Antibody Fv variants against the Fe-S cluster assembly protein HesB

The binder covers a largely acidic surface of HesB from Streptosporangiaceae: one face of a helix, the loop that follows it, and parts of neighbouring loops. All structures and binding changes described here are computed predictions, not measurements.

Target sequence: MLTLTDNAVEAIRDLMVGEDVPADAGLRISPKPDEAGTLEVALASTPQAGDQVVEKEDVRVFVAEEAVPILDDKSLDAQPGTPGHPTFRLDRVT

Starting Fv: VH: QVQLVQSGAEVKKPGASVKVSCKAFGYNFTGDYIHWVRQAPGQGLEWVGWIYPYINYTRYAQKFQGRVTMTRDTSISTAYMELSRLRSDDTAVYYCARGNFRKKGGLDSWGQGTMVTVSS VL: DIQMTQSPSSVSASVGDRVTIACQASQYINKFLNWYQQRPGKAPQLLIYAASTLESGVPSRFSGSGSGTDFTLTINSLQPEDFATYYCQQYYTRRSTFGGGTKLEIK

Structure prediction before any mutation:
């Protein structure tokens, strides 16, 4: 299962605070359909059917069903950027 | 120990403005919300709004939109609430409170309150 | 805005009684509901968050339950220090709202 670093939790919180969405909204990660091996990230108000829900503290990440095998051994991290504009990255856990 | 310390009581005339301060101690000030909540004498709690000091974002209750401004100075760990065009029904104790992200935003530390009296 | 309706507005009870306070939201809020205790002349204190999780130091005689729109706070075996006003608060939306409060009195 995808894990979230403390930096990623803070970064997702900053994005969610800046949007007018419900508290159970989250960050959705899914495959980019026109680019093999590439993932895309978007805010989502609800998980889609089949999404894996990863929750830590007050933040949620929705992993598209087809991305679950790709992310199962990964950690989502973030680097500080301009406030409200974090940079996300994936690191191998194992 | 987490502590929020507010400025002293204010007496104002209708039409004036008031600015209440809230100084934070004992935690990372930018890491959590600061909420403002008021309570008129003998009445219930009324949410005024919050500020997220890290990125200077705010949200206000609809009834205060256009009359309230929440700001902060991160260098002194202090949040401010300014309410303008005061009326007698703005008479209340004004609290600041920390919205703790680890407690799903629960208001787990409160200031002592600031009495604001609006009278002609 | 989401309206939060508390009932009853006041209740009289004896030490040792079981008391239940209800809170109803005007629309779906999942479990994003907090409970606060306010003693006379004091600032409110967080009692329960996420509908059912007790704040640190809160006695186990307090419990919260519910999801969606209907929530309850229960005090088992009421103690003298429990006489206070209790408030619920939704934080599902970015514009939070409180219930009207329930005053608990000793008889």
């Amino acid at each position: 299962m995808l894990t979230l670093t403390d930096n990623a939790v803070e970064a997702i919180r900053d994005l969610m605070v800046g949007e007018d969405v419900p508290a159970d909204a989250g960050l959705r990660i899914s495959p980019k359909p026109d680019e093999a091996g590439t993932l895309e990230v978007a805010l989502a108000s609800t998980p889609q059917a089949g999404d894996q829900v990863v929750e830590k503290e007050d933040v949620r990440v929705f992993v598209a069903e087809e991305a679950v095998p790709i992310l199962d051994d990964k950690s989502l991290d973030a680097q500080p950027g301009t406030p409200g504009h974090p940079t996300f990255r994936l690191d191998r856990v194992t | 120990q987490v502590q929020l310390v507010q400025s002293g009581a204010e007496v104002k005339k209708p039409g004036a403005s008031v600015k209440v301060s809230c100084k934070a101690f004992g935690y990372n000030f930018t890491g959590d919300y600061i909420h403002w909540v008021r309570q008129a004498p003998g009445q219930g709690l009324e949410w005024v709004g919050w500020i997220y000091p890290y990125i200077n974002y705010t949200r206000y209750a609809q009834k205060f939109q256009g009359r309230v401004t929440m700001t902060r100075d991160t260098s002194i760990s202090t949040a401010y609430m300014e309410l303008s065009r005061l009326r007698s029904d703005d008479t209340a104790v004004y609290y600041c409170a920390r919205g703790n992200f680890r407690k799903k935003g629960g208001l787990d530390s409160w200031g002592q309150g600031t009495m604001v009296t609006v009278s002609s | 805005d989401i309206q939060m309706t508390q009932s009853p507005s006041s209740v009289s009870a004896s030490v040792g009684d079981r008391v239940t306070i209800a809170c109803q939201a005007s629309q779906y809020i999942n479990k994003f509901l907090n409970w606060y205790q306010q003693r006379p002349g004091k600032a409110p204190q967080l009692l329960i968050y996420a509908a059912s999780t007790l704040e640190s130091g809160v006695p186990s005689r307090f419990s919260g339950s519910g999801s969606g729109t209907d929530f309850t706070l229960t005090i088992n075996s009421l103690q003298p220090e429990d006489f206070a006003t209790y408030y619920c608060q939704q934080y599902y939306t970015r514009r939070s709202t409180f219930g009207g409060g329930t005053k608990l009195e000793i008889k």

Binder residues carry H: for the heavy chain or L: for the light chain, and target residues have no prefix. Numbering is sequential along each chain and follows no antibody scheme. Each mutant is made from and compared with the reference, the best design up to that point.

1. H:Y54R changes a CDR-H2 tyrosine that rests against D14 on the target helix. The mutant's predicted binding is far stronger than that of the starting design. The arginine lies along E10 and forms salt bridges with E10 and D14, so a long, positive side chain probably suits this acidic patch. H:K104 loses its polar contacts with E55 and E57. The mutant becomes the reference.

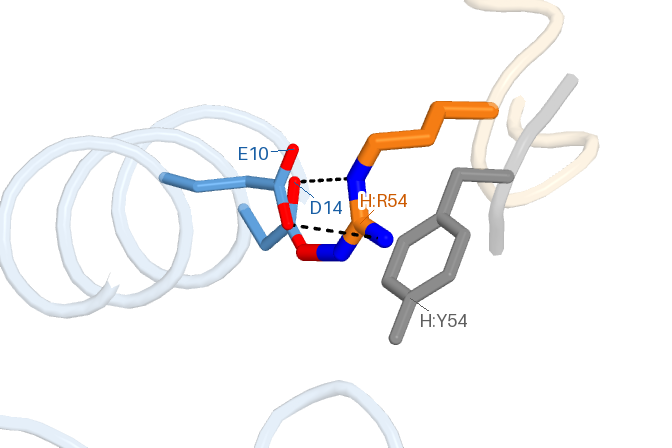
H:Y54R beside E10 and D14, with the old side chain in gray, the new one in orange and target residues in blue. Here and below, any dashes link polar atoms that lie close in one sampled model; some don't hold up in repeat predictions, and the text doesn't count them.

2. H:I55Y+H:R102E replaces a CDR-H2 isoleucine touching D14 and a CDR-H3 arginine lying against E57, near R13. With these mutations, the binder is predicted to bind far worse. H:Y55 hydrogen-bonds to D14 and reaches P83, while H:E102 puts a negative charge beside E57. Repulsion there is a plausible cause, though the mutations are not tested separately.

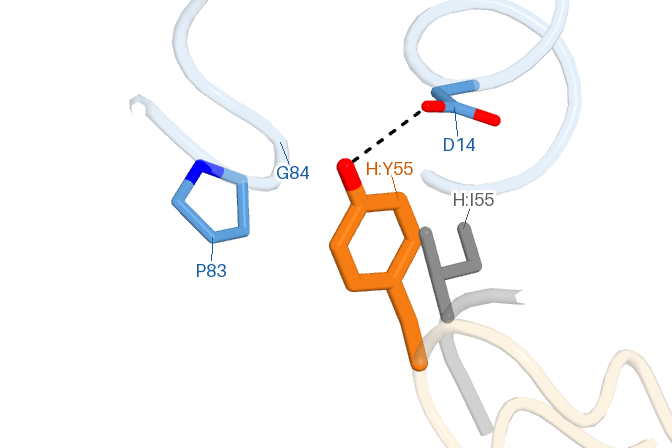
H:I55Y with target residues D14, P83 and G84.

3. H:Y52R+L:Y92K alters both chains. In CDR-H2, H:Y52 hydrogen-bonds to D14 and touches V17; in CDR-L3, L:Y92 lies against P22 and hydrogen-bonds to D24 and, backbone to backbone, to A23. The pair is predicted to make the binder far less potent. No reliable pose emerges, so contacts cannot explain the loss, and neither mutation can be singled out.

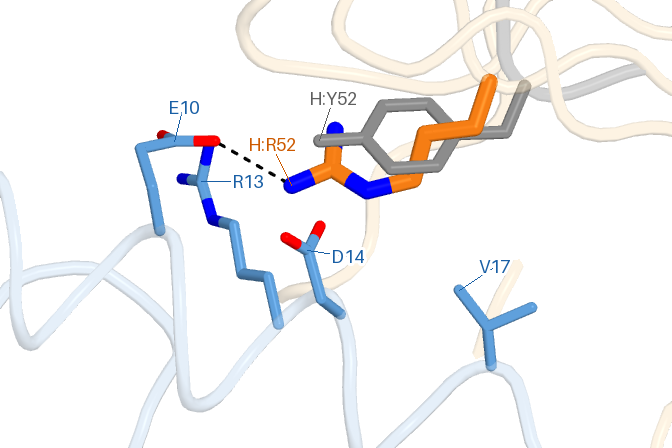
H:Y52R with target residues E10, R13, D14 and V17.

4. L:R94E reverses the charge of a CDR-L3 residue that touches M16 and hydrogen-bonds to the V21 backbone. Modelled binding is far weaker than that of the reference. The mutant's placement is uncertain, but glutamate cannot donate that hydrogen bond and may be repelled by the acidic loop containing E19 and D20.

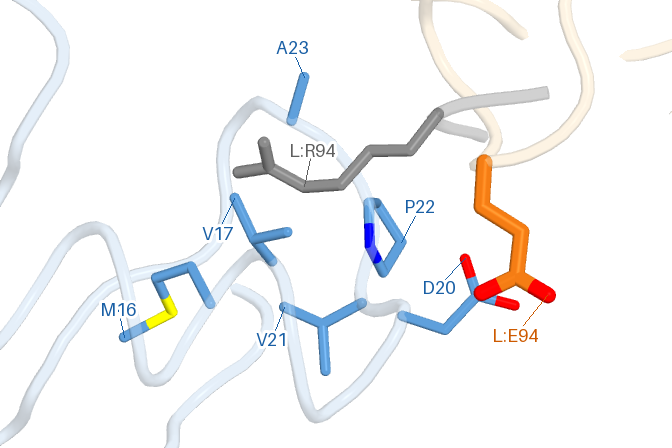
L:R94E laid onto the reference pose, with target residues M16, V17 and D20 through A23.

5. H:R54G removes the side chain that pairs with E10 and D14. Given glycine here, the binder is expected to bind far worse. The position keeps no lasting contact with the target, which suggests that the arginine's interactions matter, although a more flexible loop could add to the cost.

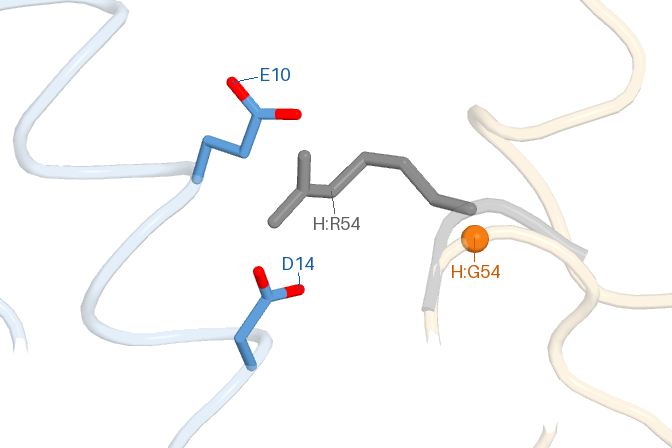
H:R54G with target residues E10 and D14.

6. H:I55L exchanges the isoleucine against D14 for its isomer. The mutation renders the binder more potent in the prediction. Leucine touches P83 as well as D14, while H:R54 settles against D14 and H:K104 regains its salt bridge with E55. Branching farther from the backbone may give a better fit between helix and loop. The reference now carries H:Y54R+H:I55L.

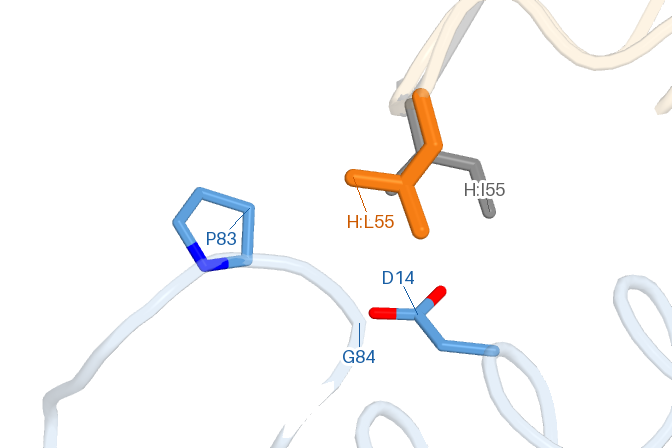
H:I55L with target residues D14, P83 and G84.

7. H:R54Y+H:R102Y replaces arginines that, in this reference, form salt bridges with E10 and D14 and with E57, respectively. Computed binding is far weaker than the reference's. The complex has no dependable pose from which to read contacts. Losing positive charge against an acidic surface may be responsible, but this mutant does not show each position's share.

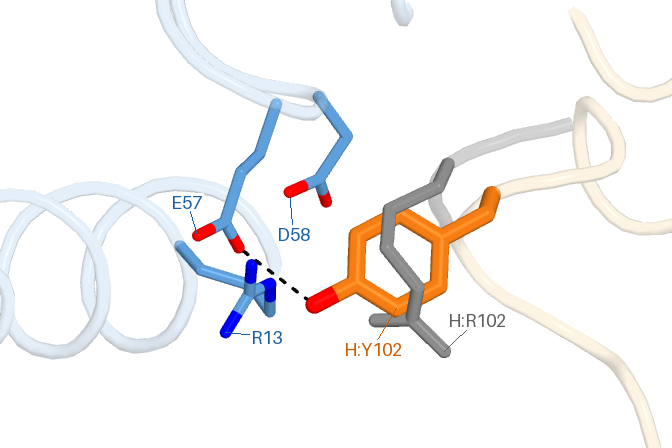
H:R102Y with target residues R13, E57 and D58.

8. L:N30Y changes a CDR-L1 asparagine that hydrogen-bonds to D24. With tyrosine there, the binder is expected to bind worse. The ring lies against D24 without the hydrogen bond, and elsewhere the salt bridge from H:R102 to E57 disappears. A small polar donor seems a better partner for this carboxylate than a bulky ring.

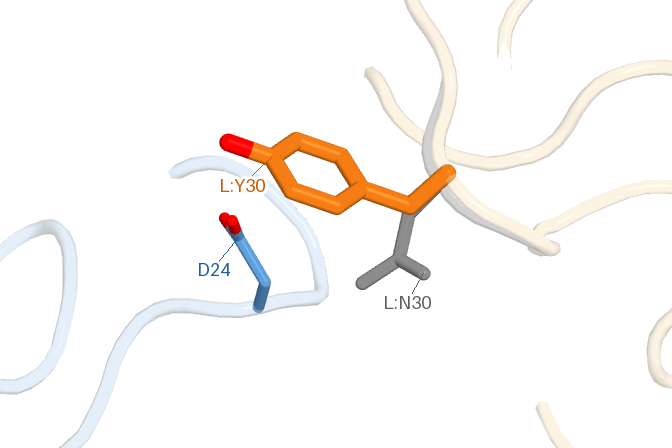
L:N30Y with target residue D24.

9. L:F32S shrinks a CDR-L1 residue that covers A23 and D24. Predicted potency is about the same. Serine only grazes A23, but L:Y91 now rests on that residue, and L:R94 trades its contacts with M16 and A23 for a hydrogen bond to the E19 backbone. These adjustments may offset the missing ring. The H:R102 salt bridge with E57 is also lost. The reference is unchanged.

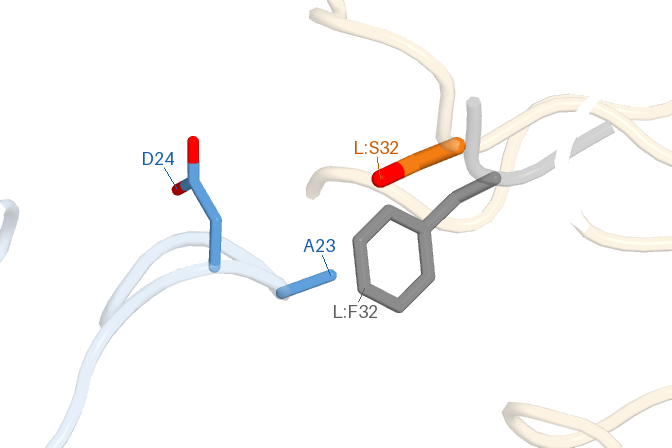
L:F32S with target residues A23 and D24.

10. H:R102H replaces the arginine that pairs with E57 while sitting near the positive R13. This mutant's predicted binding is weaker than that of the reference. Histidine still touches E57, without a salt bridge. The contacts do not fully explain the result, since the previous mutant loses the same bridge at no net cost.

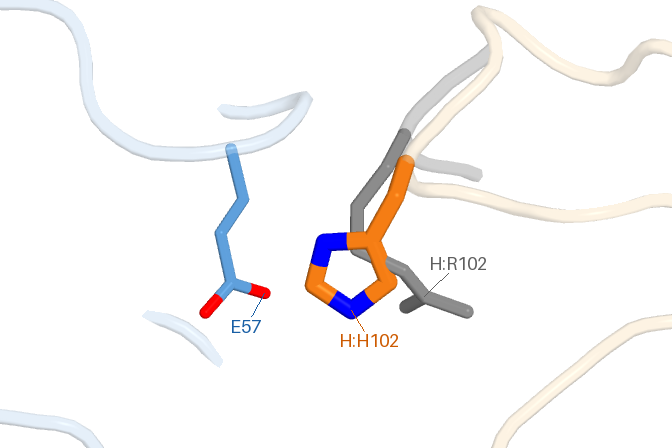
H:R102H with target residue E57.

11. H:W50E changes a CDR-H2 tryptophan that sits against V17. Given this mutation, the binder is predicted to bind worse. Glutamate makes no persistent target contact, and H:F101 also comes away from V17. The probable cost is poorer hydrophobic cover for the valine, which a short, charged side chain cannot supply.

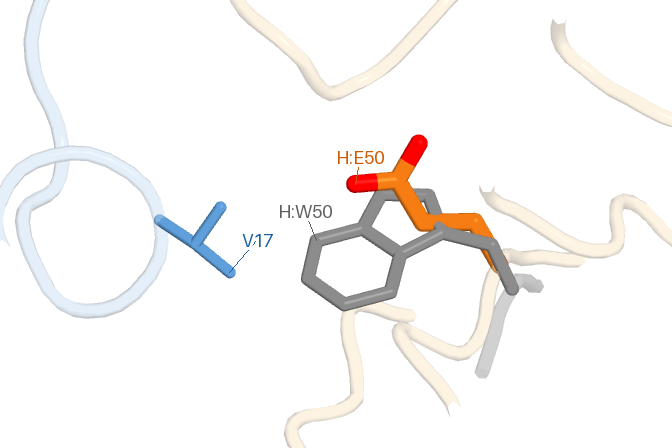
H:W50E with target residue V17.

12. H:L55N puts a polar residue of similar size in place of the leucine touching D14 and P83. It renders the binder far less potent in the model. Asparagine merely brushes D14 and V17, while H:Y52 loses its packing against D14 and H:F101 against V17. A nonpolar side chain here appears to help seat the surrounding residues on the helix.

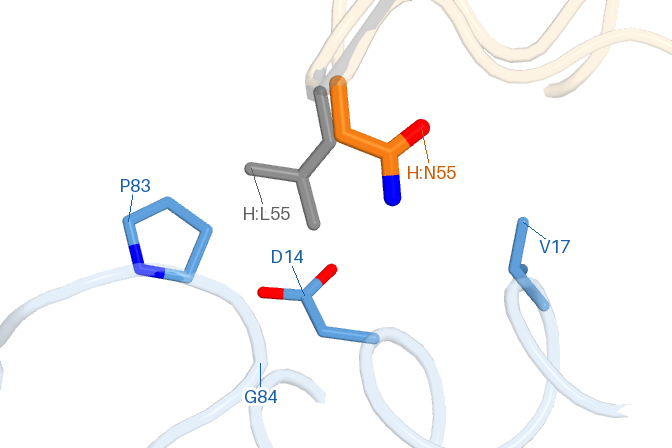
H:L55N with target residues D14, V17, P83 and G84.

13. H:R54Y returns the arginine bridging E10 and D14 to the starting tyrosine. Computed binding is far weaker than that of the reference. Tyrosine touches D14 but offers no charge pairing, which again points to the salt bridges. This mutation alone could account for the outcome of mutant 7, leaving the effect of H:R102Y unknown.

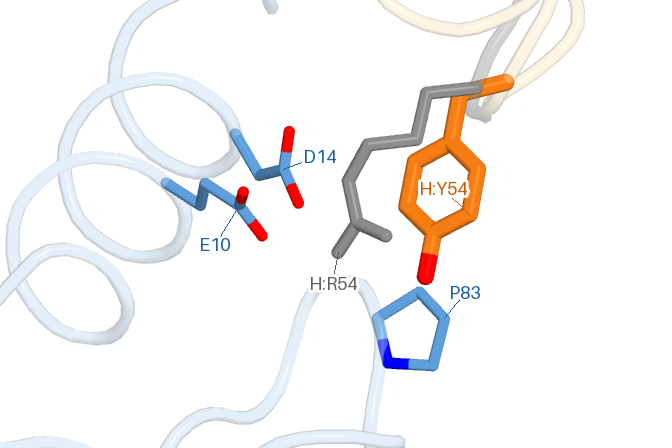
H:R54Y with target residues E10, D14 and P83.

14. H:R54G+H:F101R removes the same arginine and replaces a CDR-H3 phenylalanine lying against R13, V17 and D58. With both, the binder is expected to bind far worse. H:G54 has no stable contact, H:R101 sits near the like-charged R13, and H:Y33 and H:Y52 let go of V17 and D14, respectively. Mutant 5 suggests that the glycine could be enough to cause the drop.

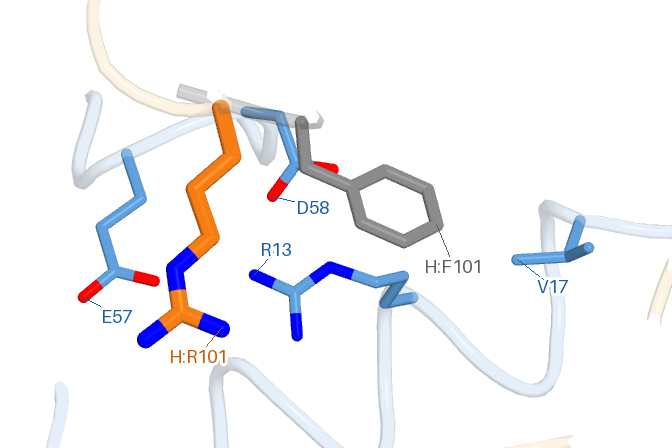
H:F101R with target residues R13, V17, E57 and D58.

15. H:L55N+L:Y28K changes the leucine against D14 and P83 along with a CDR-L1 tyrosine that only skims D24. The pair is predicted to make the binder far less potent. H:N55 hardly reaches D14, and L:K28 finds no regular partner. The loss of helix packing resembles that in mutant 12, so H:L55N is the likelier cause.

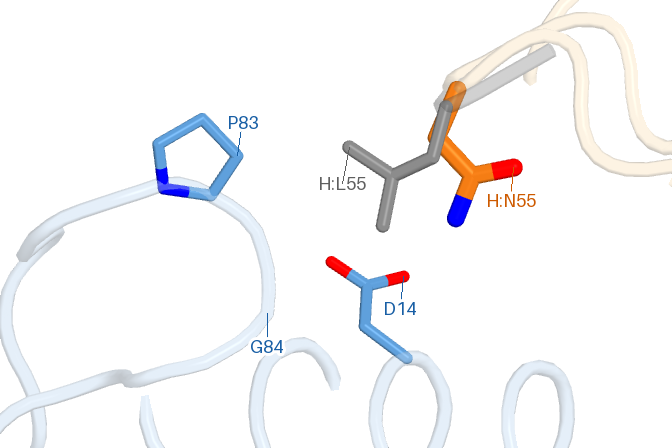
H:L55N with target residues D14, P83 and G84.

16. H:F101R alone replaces the ring that contacts R13, V17 and D58. Modelled binding is on par with that of the reference. Arginine lies against R13 despite their like charges and forms a salt bridge with E57, which may balance the lost V17 contact. This supports H:R54G as the main liability in mutant 14. The reference keeps its phenylalanine.

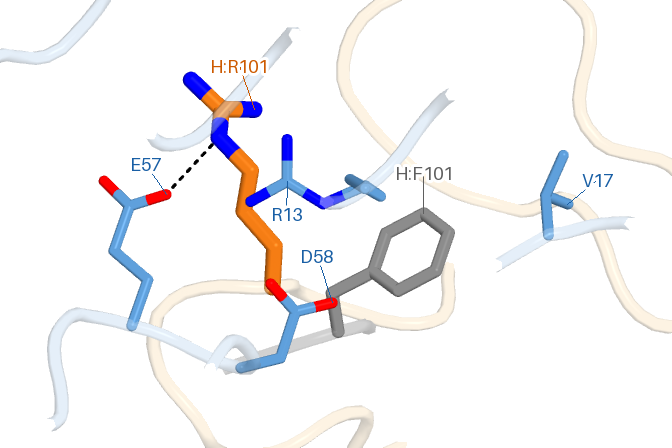
H:F101R with target residues R13, V17, E57 and D58.

17. H:R102L+L:Y91T replaces the arginine paired with E57 near R13 and a CDR-L3 tyrosine in marginal contact with A23. Given this pair, the binder is predicted to bind better. Leucine rests against E57 without a salt bridge, and threonine remains marginal at A23. L:R94 gains a hydrogen bond to the E19 backbone but loses packing against M16 and A23, and H:K104 loses its bridge to E55. Relief of repulsion with R13 may help, but H:R102H also removes that charge and fares worse, so leucine's shape or the light-chain change may matter. Neither mutation can be credited alone, and both are kept.

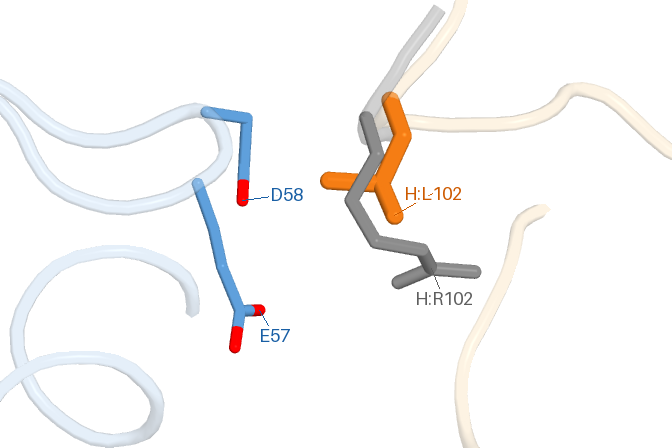
H:R102L with target residues E57 and D58.

The best design of the series is H:Y54R+H:I55L+H:R102L+L:Y91T. Its predicted binding is far stronger than that of the start, and its interface is modelled with confidence.

Final Fv: VH: QVQLVQSGAEVKKPGASVKVSCKAFGYNFTGDYIHWVRQAPGQGLEWVGWIYPRLNYTRYAQKFQGRVTMTRDTSISTAYMELSRLRSDDTAVYYCARGNFLKKGGLDSWGQGTMVTVSS VL: DIQMTQSPSSVSASVGDRVTIACQASQYINKFLNWYQQRPGKAPQLLIYAASTLESGVPSRFSGSGSGTDFTLTINSLQPEDFATYYCQQTYTRRSTFGGGTKLEIK

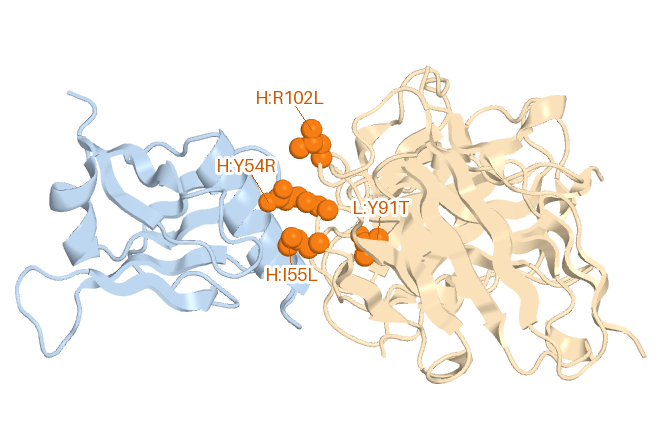
The final complex, with the target in pale blue, the binder in pale orange and side chains that differ from the start as orange spheres.

On the target helix, the predictions most clearly favor arginine at H:54, paired with E10 and D14, and leucine at H:55, against D14 and P83. The best design surrounds V17 with the aromatic residues H:Y33, H:W50, H:Y52, H:Y57 and H:F101. Along the following loop, the predictions favor hydrogen-bond donors: asparagine at L:30 for D24 and arginine at L:94 for the backbone. H:Y52 and L:Y92 appear worth keeping, though they are changed only together.

There is more latitude at L:32, which tolerates serine, and at H:101, which tolerates arginine. A salt bridge to E57 appears dispensable, since leucine at H:102 is favored in combination with threonine at L:91. The predictions argue against tyrosine or glycine at H:54, asparagine at H:55, histidine at H:102 and tyrosine at L:30. They also argue against adding acid opposite this acidic surface, as every mutant that introduces a glutamate is predicted to bind worse.